# Minibinder variants against a DUF2478 domain-containing protein

The target is a DUF2478 domain-containing protein from Pseudomonadota.

Target sequence: MVLNPVVSVPVAALVYGKSSRGADALLADFARDQLARGRRLHGLLQHEITPTDGGRPQRRLSDLRSGRLYRLSQDLGSGSQACSLDAGALAVASEVLREALDAHAELVIVNRYGAIEAAGGGFAQEMLALMSNGIPLLTVVSATLLPEWRRFTGQAGLELPVARAPLQAWFEQVAVPRQAARTGGASA

Starting binder sequence: MIKENLTKEEDKKYKKEVKELVKELKKRGFSKDQIAYQIRIFLVRQNVSFEQQERFIELNLDR

Predicted starting complex, target first:
Amino acid sequence: MVLNPVVSVPVAALVYGKSSRGADALLADFARDQLARGRRLHGLLQHEITPTDGGRPQRRLSDLRSGRLYRLSQDLGSGSQACSLDAGALAVASEVLREALDAHAELVIVNRYGAIEAAGGGFAQEMLALMSNGIPLLTVVSATLLPEWRRFTGQAGLELPVARAPLQAWFEQVAVPRQAARTGGASA
Amino acid sequence: MIKENLTKEEDKKYKKEVKELVKELKKRGFSKDQIAYQIRIFLVRQNVSFEQQERFIELNLDR
Repeated sequence: MVLNPVVSVPVAALVYGKSSRGADALLADFARDQLARGRRLHGLLQHEITPTDGGRPQRRLSDLRSGRLYRLSQDLGSGSQACSLDAGALAVASEVLREALDAHAELVIVNRYGAIEAAGGGFAQEMLALMSNGIPLLTVVSATLLPEWRRFTGQAGLELPVARAPLQAWFEQVAVPRQAARTGGASA
Repeated sequence: MIKENLTKEEDKKYKKEVKELVKELKKRGFSKDQIAYQIRIFLVRQNVSFEQQERFIELNLDR
């Protein structure tokens, strides 16, 4: 019986305290910039959309390649709100992440590792599949969920501040362009 | 497809493989969180559901 040694996976999370808005905005700006530079990014972003009638801002999830939007439902219960997709939207958004497995993605962005993922729902299974295939993965996590996040990633995940420079540096370290197959390069 | 339920043969096979994995990782000094992650990665490669992953983790790690 052959032991399969662990493959180190390039996984990072922007860690936020009270509000995810800065992390969400940075993630969206970063993704847009990398796509404009021709990088092969796949994934899901979270947005706030203010209705034209001045009502409460609504949260949406978008496929960063197609721009397709999905409505997030918000639990009105208490405390740390669990935001989820309706069942149909979840299935389609999960397909975005599964398709990235075959797309030779240089990076996959998942909008959030939240309480739903910590409990094994939402996108948890797709995130594990991406990590098991060595695909670079970037997400956003609340500081209150760091114990769950660390267990989820085996403490191999990088915990980033909400700042462009360390995010960019991390991505440049982990992004191995497909066309740049490192036949003679130094291993890092 | 995700395996939410395992056949008797799959369960026996994965229990054996996970037990050997845990033994080797403990010998190499891995922490409980690192070992739990490796169990998840092994099982997700077999298309095993998150709930079943948790079951194997509980069987092999005292948490």

All structures and effects on binding are computed predictions, not measurements.

## 1. Y37F

Is Y37F predicted to weaken or strengthen association with the target? It strengthens it greatly, and this variant becomes the parent sequence. In the binder's second helix, Phe37 keeps tyrosine's contacts with target Val9, Phe152, Thr153 and Gly154. It also reaches target Met131, as does binder Ile41. This largely nonpolar patch probably suits a ring without a hydroxyl.

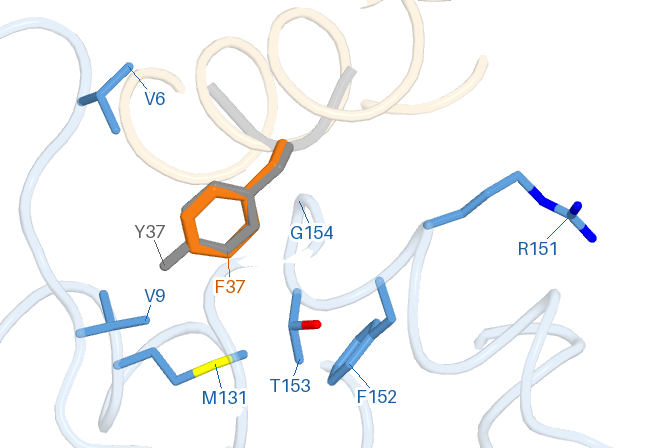
Y37F near target Val9, Met131 and Phe152, with the old side chain gray, the new one orange and target residues blue. These views use one predicted model apiece and draw its polar contacts as dashes; the text follows the consensus of the predictions, so the two can differ.

## 2. R28Y/V44M

Is predicted binding preserved, improved or reduced following R28Y/V44M? Sharply reduced. In the parent sequence, first-helix Arg28 touches target Pro5, and second-helix Val44 rests against target Leu128 and Ala129. The variant cannot be placed reliably on the target. Methionine may be too long, but either mutation could be responsible.

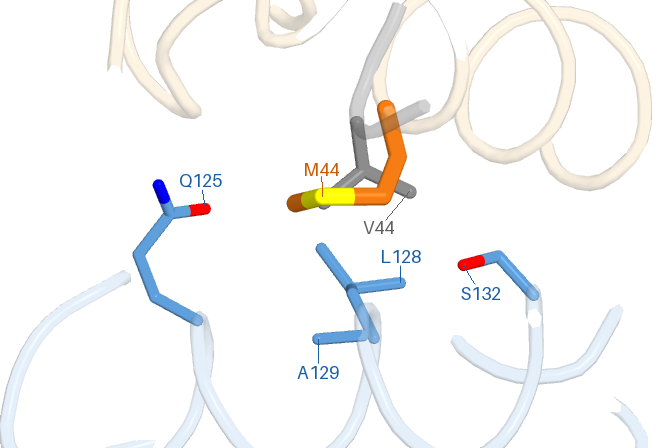
V44M near target Leu128 and Ala129.

## 3. D33Q/V44Q

What is the expected outcome of D33Q/V44Q? Probably much weaker binding, with no dependable model of the complex. The binder's Asp33, in the second helix, normally meets target Arg151 and hydrogen-bonds to target Gln155. Glutamine removes that negative charge, and at position 44 puts a polar amide where valine made nonpolar contacts. Both could hurt.

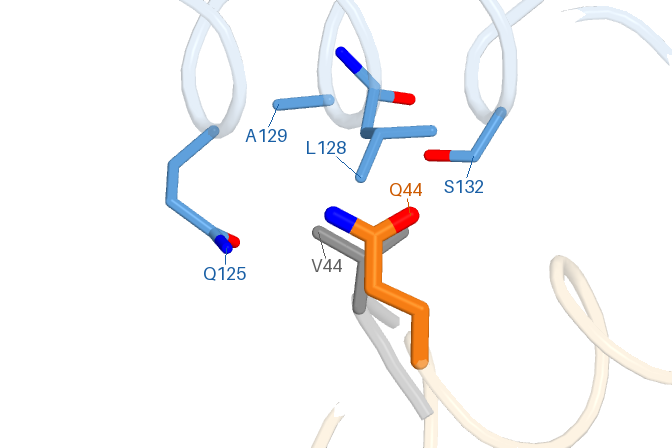
V44Q near target Gln125, Leu128 and Ala129.

## 4. V44I

Does V44I weaken or strengthen the modelled association? It weakens it greatly. Isoleucine still touches target Leu128 and Ala129, but binder Val48 and Gln53 lose their hydrogen bonds to target Gln125, and binder Ile41 leaves target Met131. One extra carbon seems enough to disturb the surrounding fit.

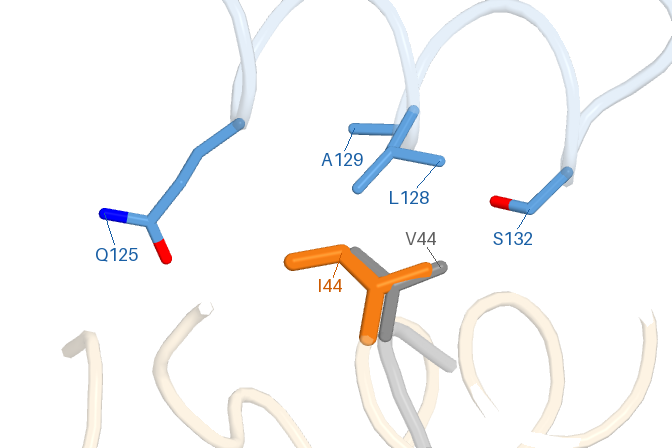
V44I near target Gln125, Leu128 and Ala129.

## 5. F30S/D33W

Is computed binding preserved, improved or reduced following F30S/D33W? Greatly reduced. Binder loop position 30 makes no lasting target contact with either residue. Trp33 lies against target Arg150, Arg151 and Gln155 but lacks aspartate's charge and its hydrogen bond to Gln155. That may be the cost, although shrinking Phe30 could also unsettle the binder.

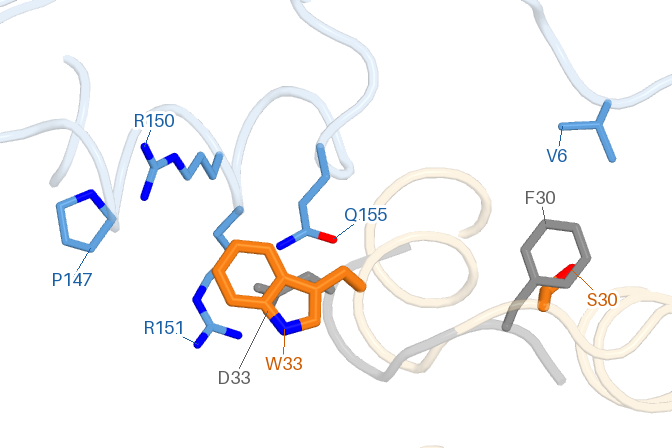
F30S/D33W with target Arg150, Arg151 and Gln155.

## 6. R28Y/Q53D

What is the expected outcome of R28Y/Q53D? Probably greatly diminished binding, and the binder's placement becomes uncertain. Tyrosine replaces the arginine beside target Pro5, while the shorter, charged aspartate replaces third-helix Gln53, a hydrogen-bond partner of target Gln125. Both variants containing R28Y fare badly, but neither isolates it.

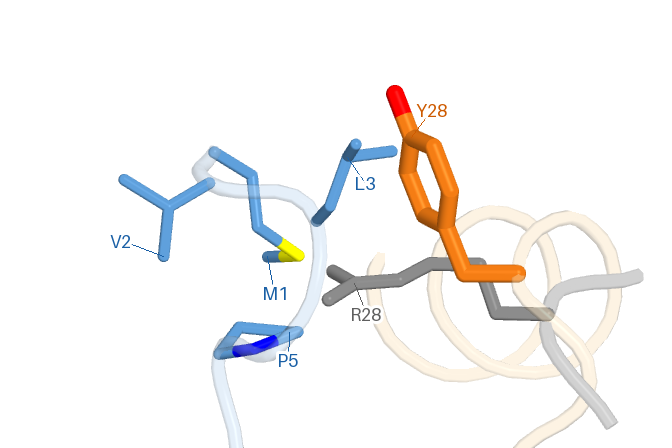
R28Y near target Leu3 and Pro5.

## 7. Q34R/Q38R

Is Q34R/Q38R predicted to weaken or strengthen association? It weakens it substantially. In the binder's second helix, Gln34 grazes target Gly154 and Gln38 rests on target Pro5 and Val6. The arginines only skim the target, Arg34 at Val6, Val7 and Gly154, and Arg38 at Val7. Two long, charged side chains may suit this nonpolar stretch poorly.

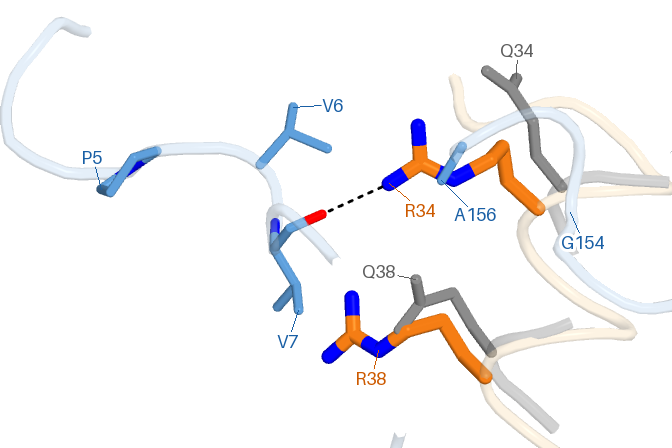
Q34R/Q38R near target Pro5, Val6, Val7 and Gly154.

## 8. S49K/F50I

Is predicted binding preserved, improved or reduced following S49K/F50I? Reduced. Binder loop position 49 only brushes target Gln125 either way. In the third helix, Ile50 keeps phenylalanine's contacts with target Gly120 and Ala124 and its backbone hydrogen bond to Gln125, but misses Leu128 and Phe152. Binder Gln53 also loses its bond to Gln125. The ring's reach probably matters, though the mutations are not separated.

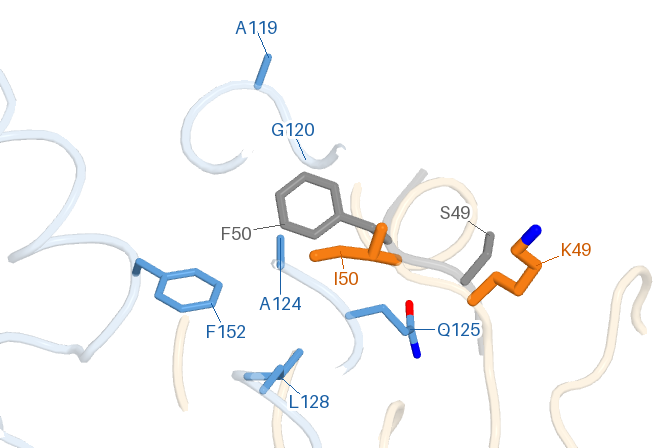
S49K/F50I near target Ala124, Gln125, Leu128 and Phe152.

## 9. F50Y/E51K

What is the expected outcome of F50Y/E51K? Probably improved binding, and both mutations enter the parent sequence. Binder Tyr50 keeps the packing against target Gly120, Ala124, Leu128 and Phe152, and the backbone bond to Gln125. Its neighbor at 51 reverses charge without steadily touching the target. The unchanged contacts do not explain the gain.

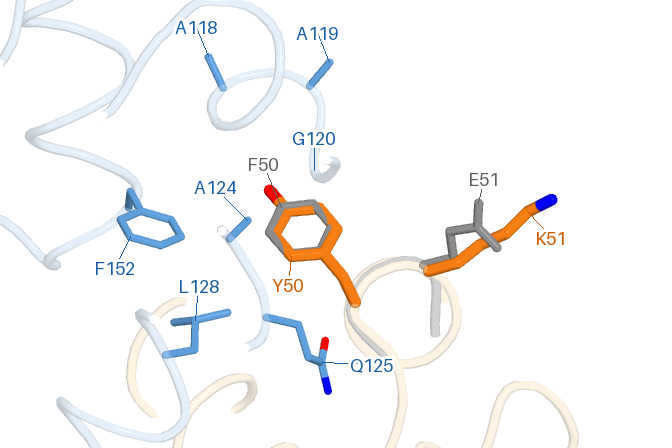
F50Y/E51K with target Gly120, Ala124, Leu128 and Phe152.

## 10. F30M

Does F30M weaken or strengthen the modelled association? It does neither, so the parent sequence stays. Binder Phe30 now rests on target Pro5 and Val7, whereas methionine makes no persistent contact. That packing appears dispensable.

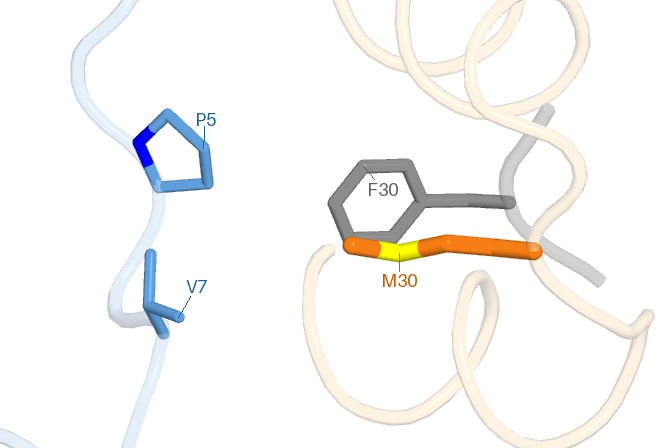
F30M near target Pro5 and Val7.

## 11. L21Q/V48I

Is computed binding preserved, improved or reduced following L21Q/V48I? Reduced. First-helix position 21 stays clear of the target, and loop position 48 keeps its backbone bond to target Gln125. Elsewhere, binder Phe37 loses target Phe152 and binder Gln53 loses Gln125. The effect looks indirect, perhaps through altered packing within the binder.

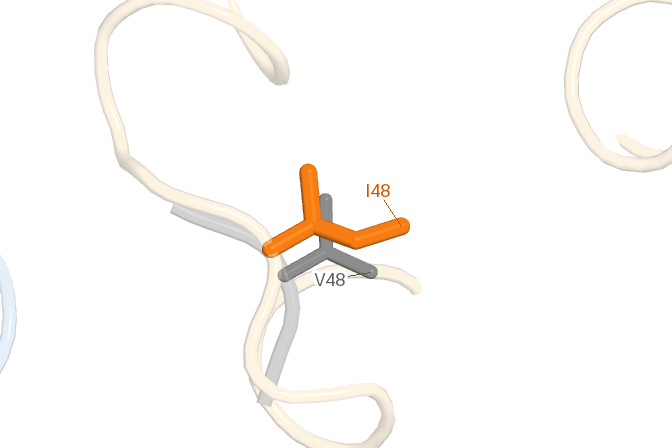
V48I, with no target residue close enough to be drawn.

## 12. R45W

What is the expected outcome of R45W? Probably much weaker binding. Arg45, in the binder's second helix, touches target Ser132 and hydrogen-bonds to its backbone. Tryptophan retains the contact but not the bond, suggesting that bulk cannot replace a flexible, well-placed donor.

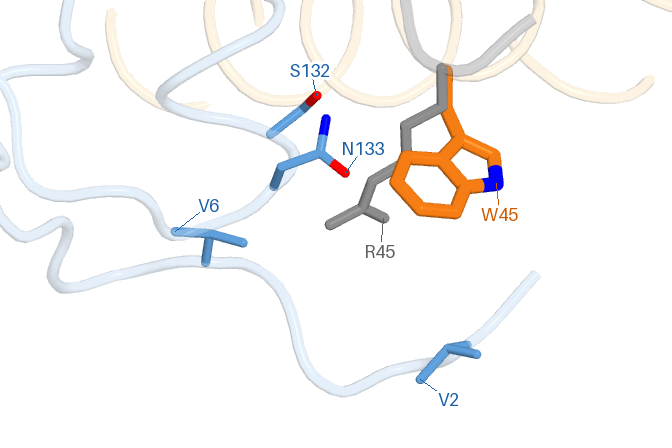
R45W near target Ser132 and Asn133.

## 13. Q34Y/I41L

Is Q34Y/I41L predicted to weaken or strengthen association? It strengthens it, and both mutations join the parent sequence. Where glutamine only grazed target Gly154, binder Tyr34 lies against target Val7 and Ala156. Second-helix Leu41 keeps isoleucine's contacts with target Met131 and Ser132 and adds Leu128. Either could help by covering nonpolar surface, evidently outweighing lost contacts with target Pro5 and Arg151.

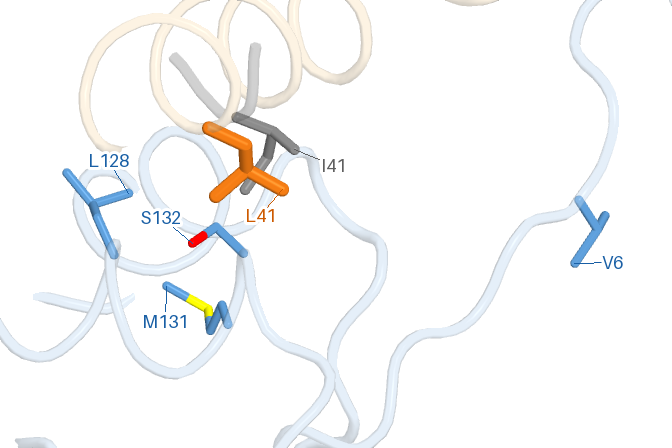
I41L near target Leu128, Met131 and Ser132.

## 14. G29K

Is predicted binding preserved, improved or reduced following G29K? Preserved, and the mutation is not kept. Binder loop residue Gly29 only skims target Leu3 and Asn4, and lysine makes no stable contact. This edge of the interface seems to contribute little.

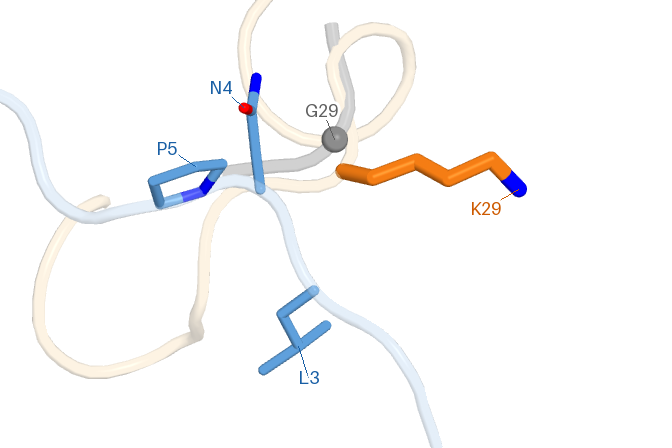
G29K near target Leu3, Asn4 and Pro5.

## 15. Y34L/V48H

What is the expected outcome of Y34L/V48H? Probably greatly diminished binding. Binder Leu34 merely brushes target Val7, Gly154 and Ala156, giving up tyrosine's firmer packing. His48 keeps the backbone bond to target Gln125, but its polar ring may fit the binder's loop poorly. Either change could account for the drop.

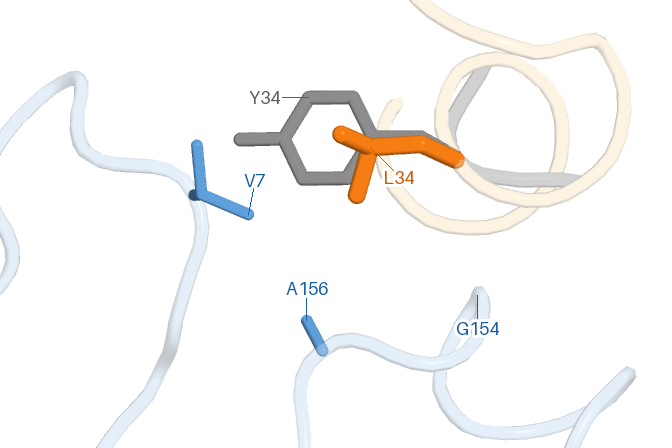
Y34L near target Val7, Gly154 and Ala156.

## 16. Y34T/V48A

Does Y34T/V48A weaken or strengthen the modelled association? It weakens it greatly, and the binder shifts on the target. Binder Thr34 loses target Val7 and Ala156 and only grazes Gly154, while Ala48 retains the backbone bond to target Gln125. Every variant replacing Val48 fares worse, hinting that its side chain matters, although each carries another mutation.

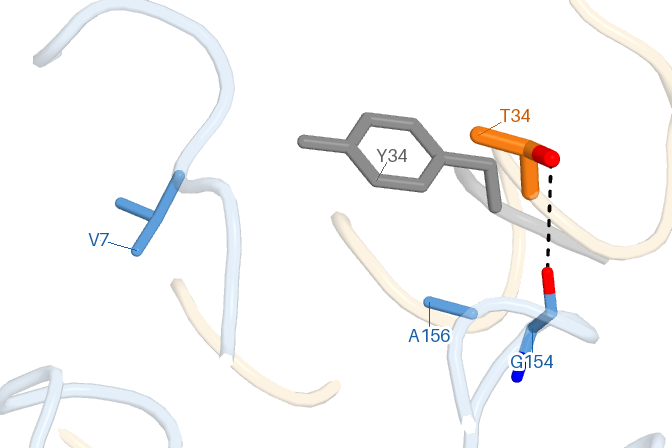
Y34T near target Val7, Gly154 and Ala156.

## 17. Y34S/R63W

Is computed binding preserved, improved or reduced following Y34S/R63W? Preserved, so the parent sequence stands. Binder Ser34 trades ring packing for a hydrogen bond to target Gly154's backbone, and binder Gln38 gains one to target Val6's backbone. At the binder's C-terminus, Trp63 packs against target Arg151, removing a close pair of positive charges. These gains may offset losing tyrosine.

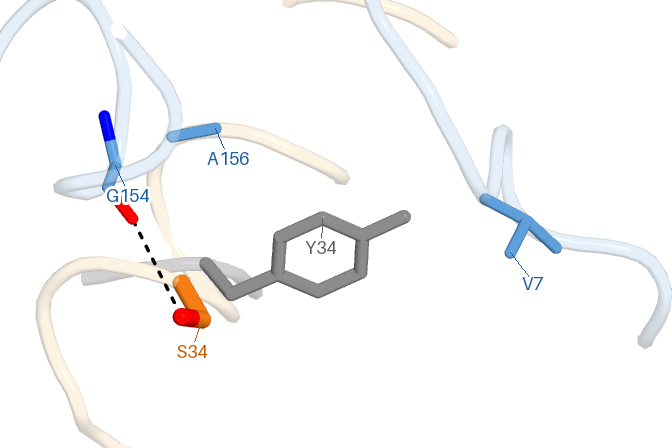
Y34S near target Val7, Gly154 and Ala156.

## 18. Y50F

What is the expected outcome of Y50F? Probably unchanged binding, so Tyr50 stays. Phenylalanine covers the same target residues, Gly120, Ala124, Leu128 and Phe152, though the backbone bond to Gln125 disappears. The hydroxyl seems unnecessary here, so the earlier gain from F50Y/E51K may owe something to Lys51.

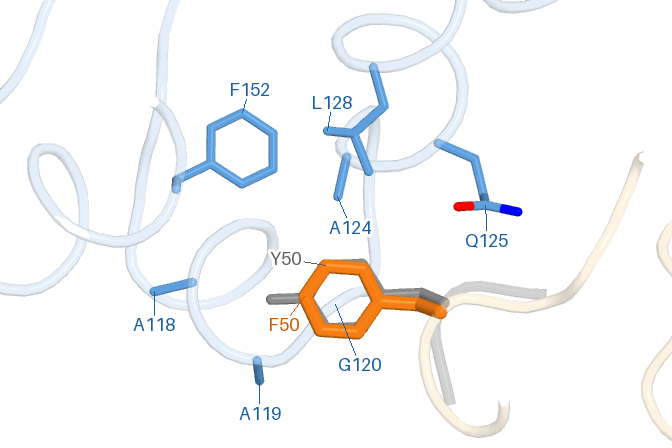
Y50F near target Gly120, Ala124, Leu128 and Phe152.

## What this target wants from a binder

The best design is Q34Y/Y37F/I41L/F50Y/E51K. It has a confidently modelled interface and is predicted to bind far better than the starting design.

Final binder sequence: MIKENLTKEEDKKYKKEVKELVKELKKRGFSKDYIAFQIRLFLVRQNVSYKQQERFIELNLDR

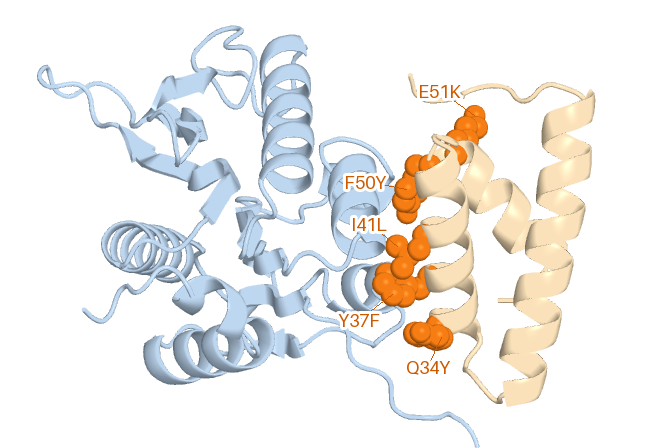
The final complex, with the target pale blue, the binder pale orange and side chains that differ from the start as orange spheres.

The predictions favor a closely fitted nonpolar center on the binder's second and third helices. Phenylalanine at 37, facing target Val9, Met131 and Phe152, is the only gain traced to a single mutation. Around target Leu128, they favor leucine at 41, a compact valine at 44, and phenylalanine or tyrosine at 50.

They also favor keeping the binder's hydrogen bonds: Arg45 to target Ser132's backbone, Asp33 to target Gln155, and Gln53 and the Val48 backbone to target Gln125. Binder position 34 accommodates tyrosine, or serine when paired with Trp63, while loop positions 29 and 30 tolerate lysine and methionine respectively.

The clearest things to avoid are enlarging binder Val44 and swapping Arg45 for tryptophan. On the less certain evidence of paired mutations, the predictions also disfavor removing the ring at 50, placing arginines at both 34 and 38, and replacing binder Arg28, Asp33, Val48 or Gln53.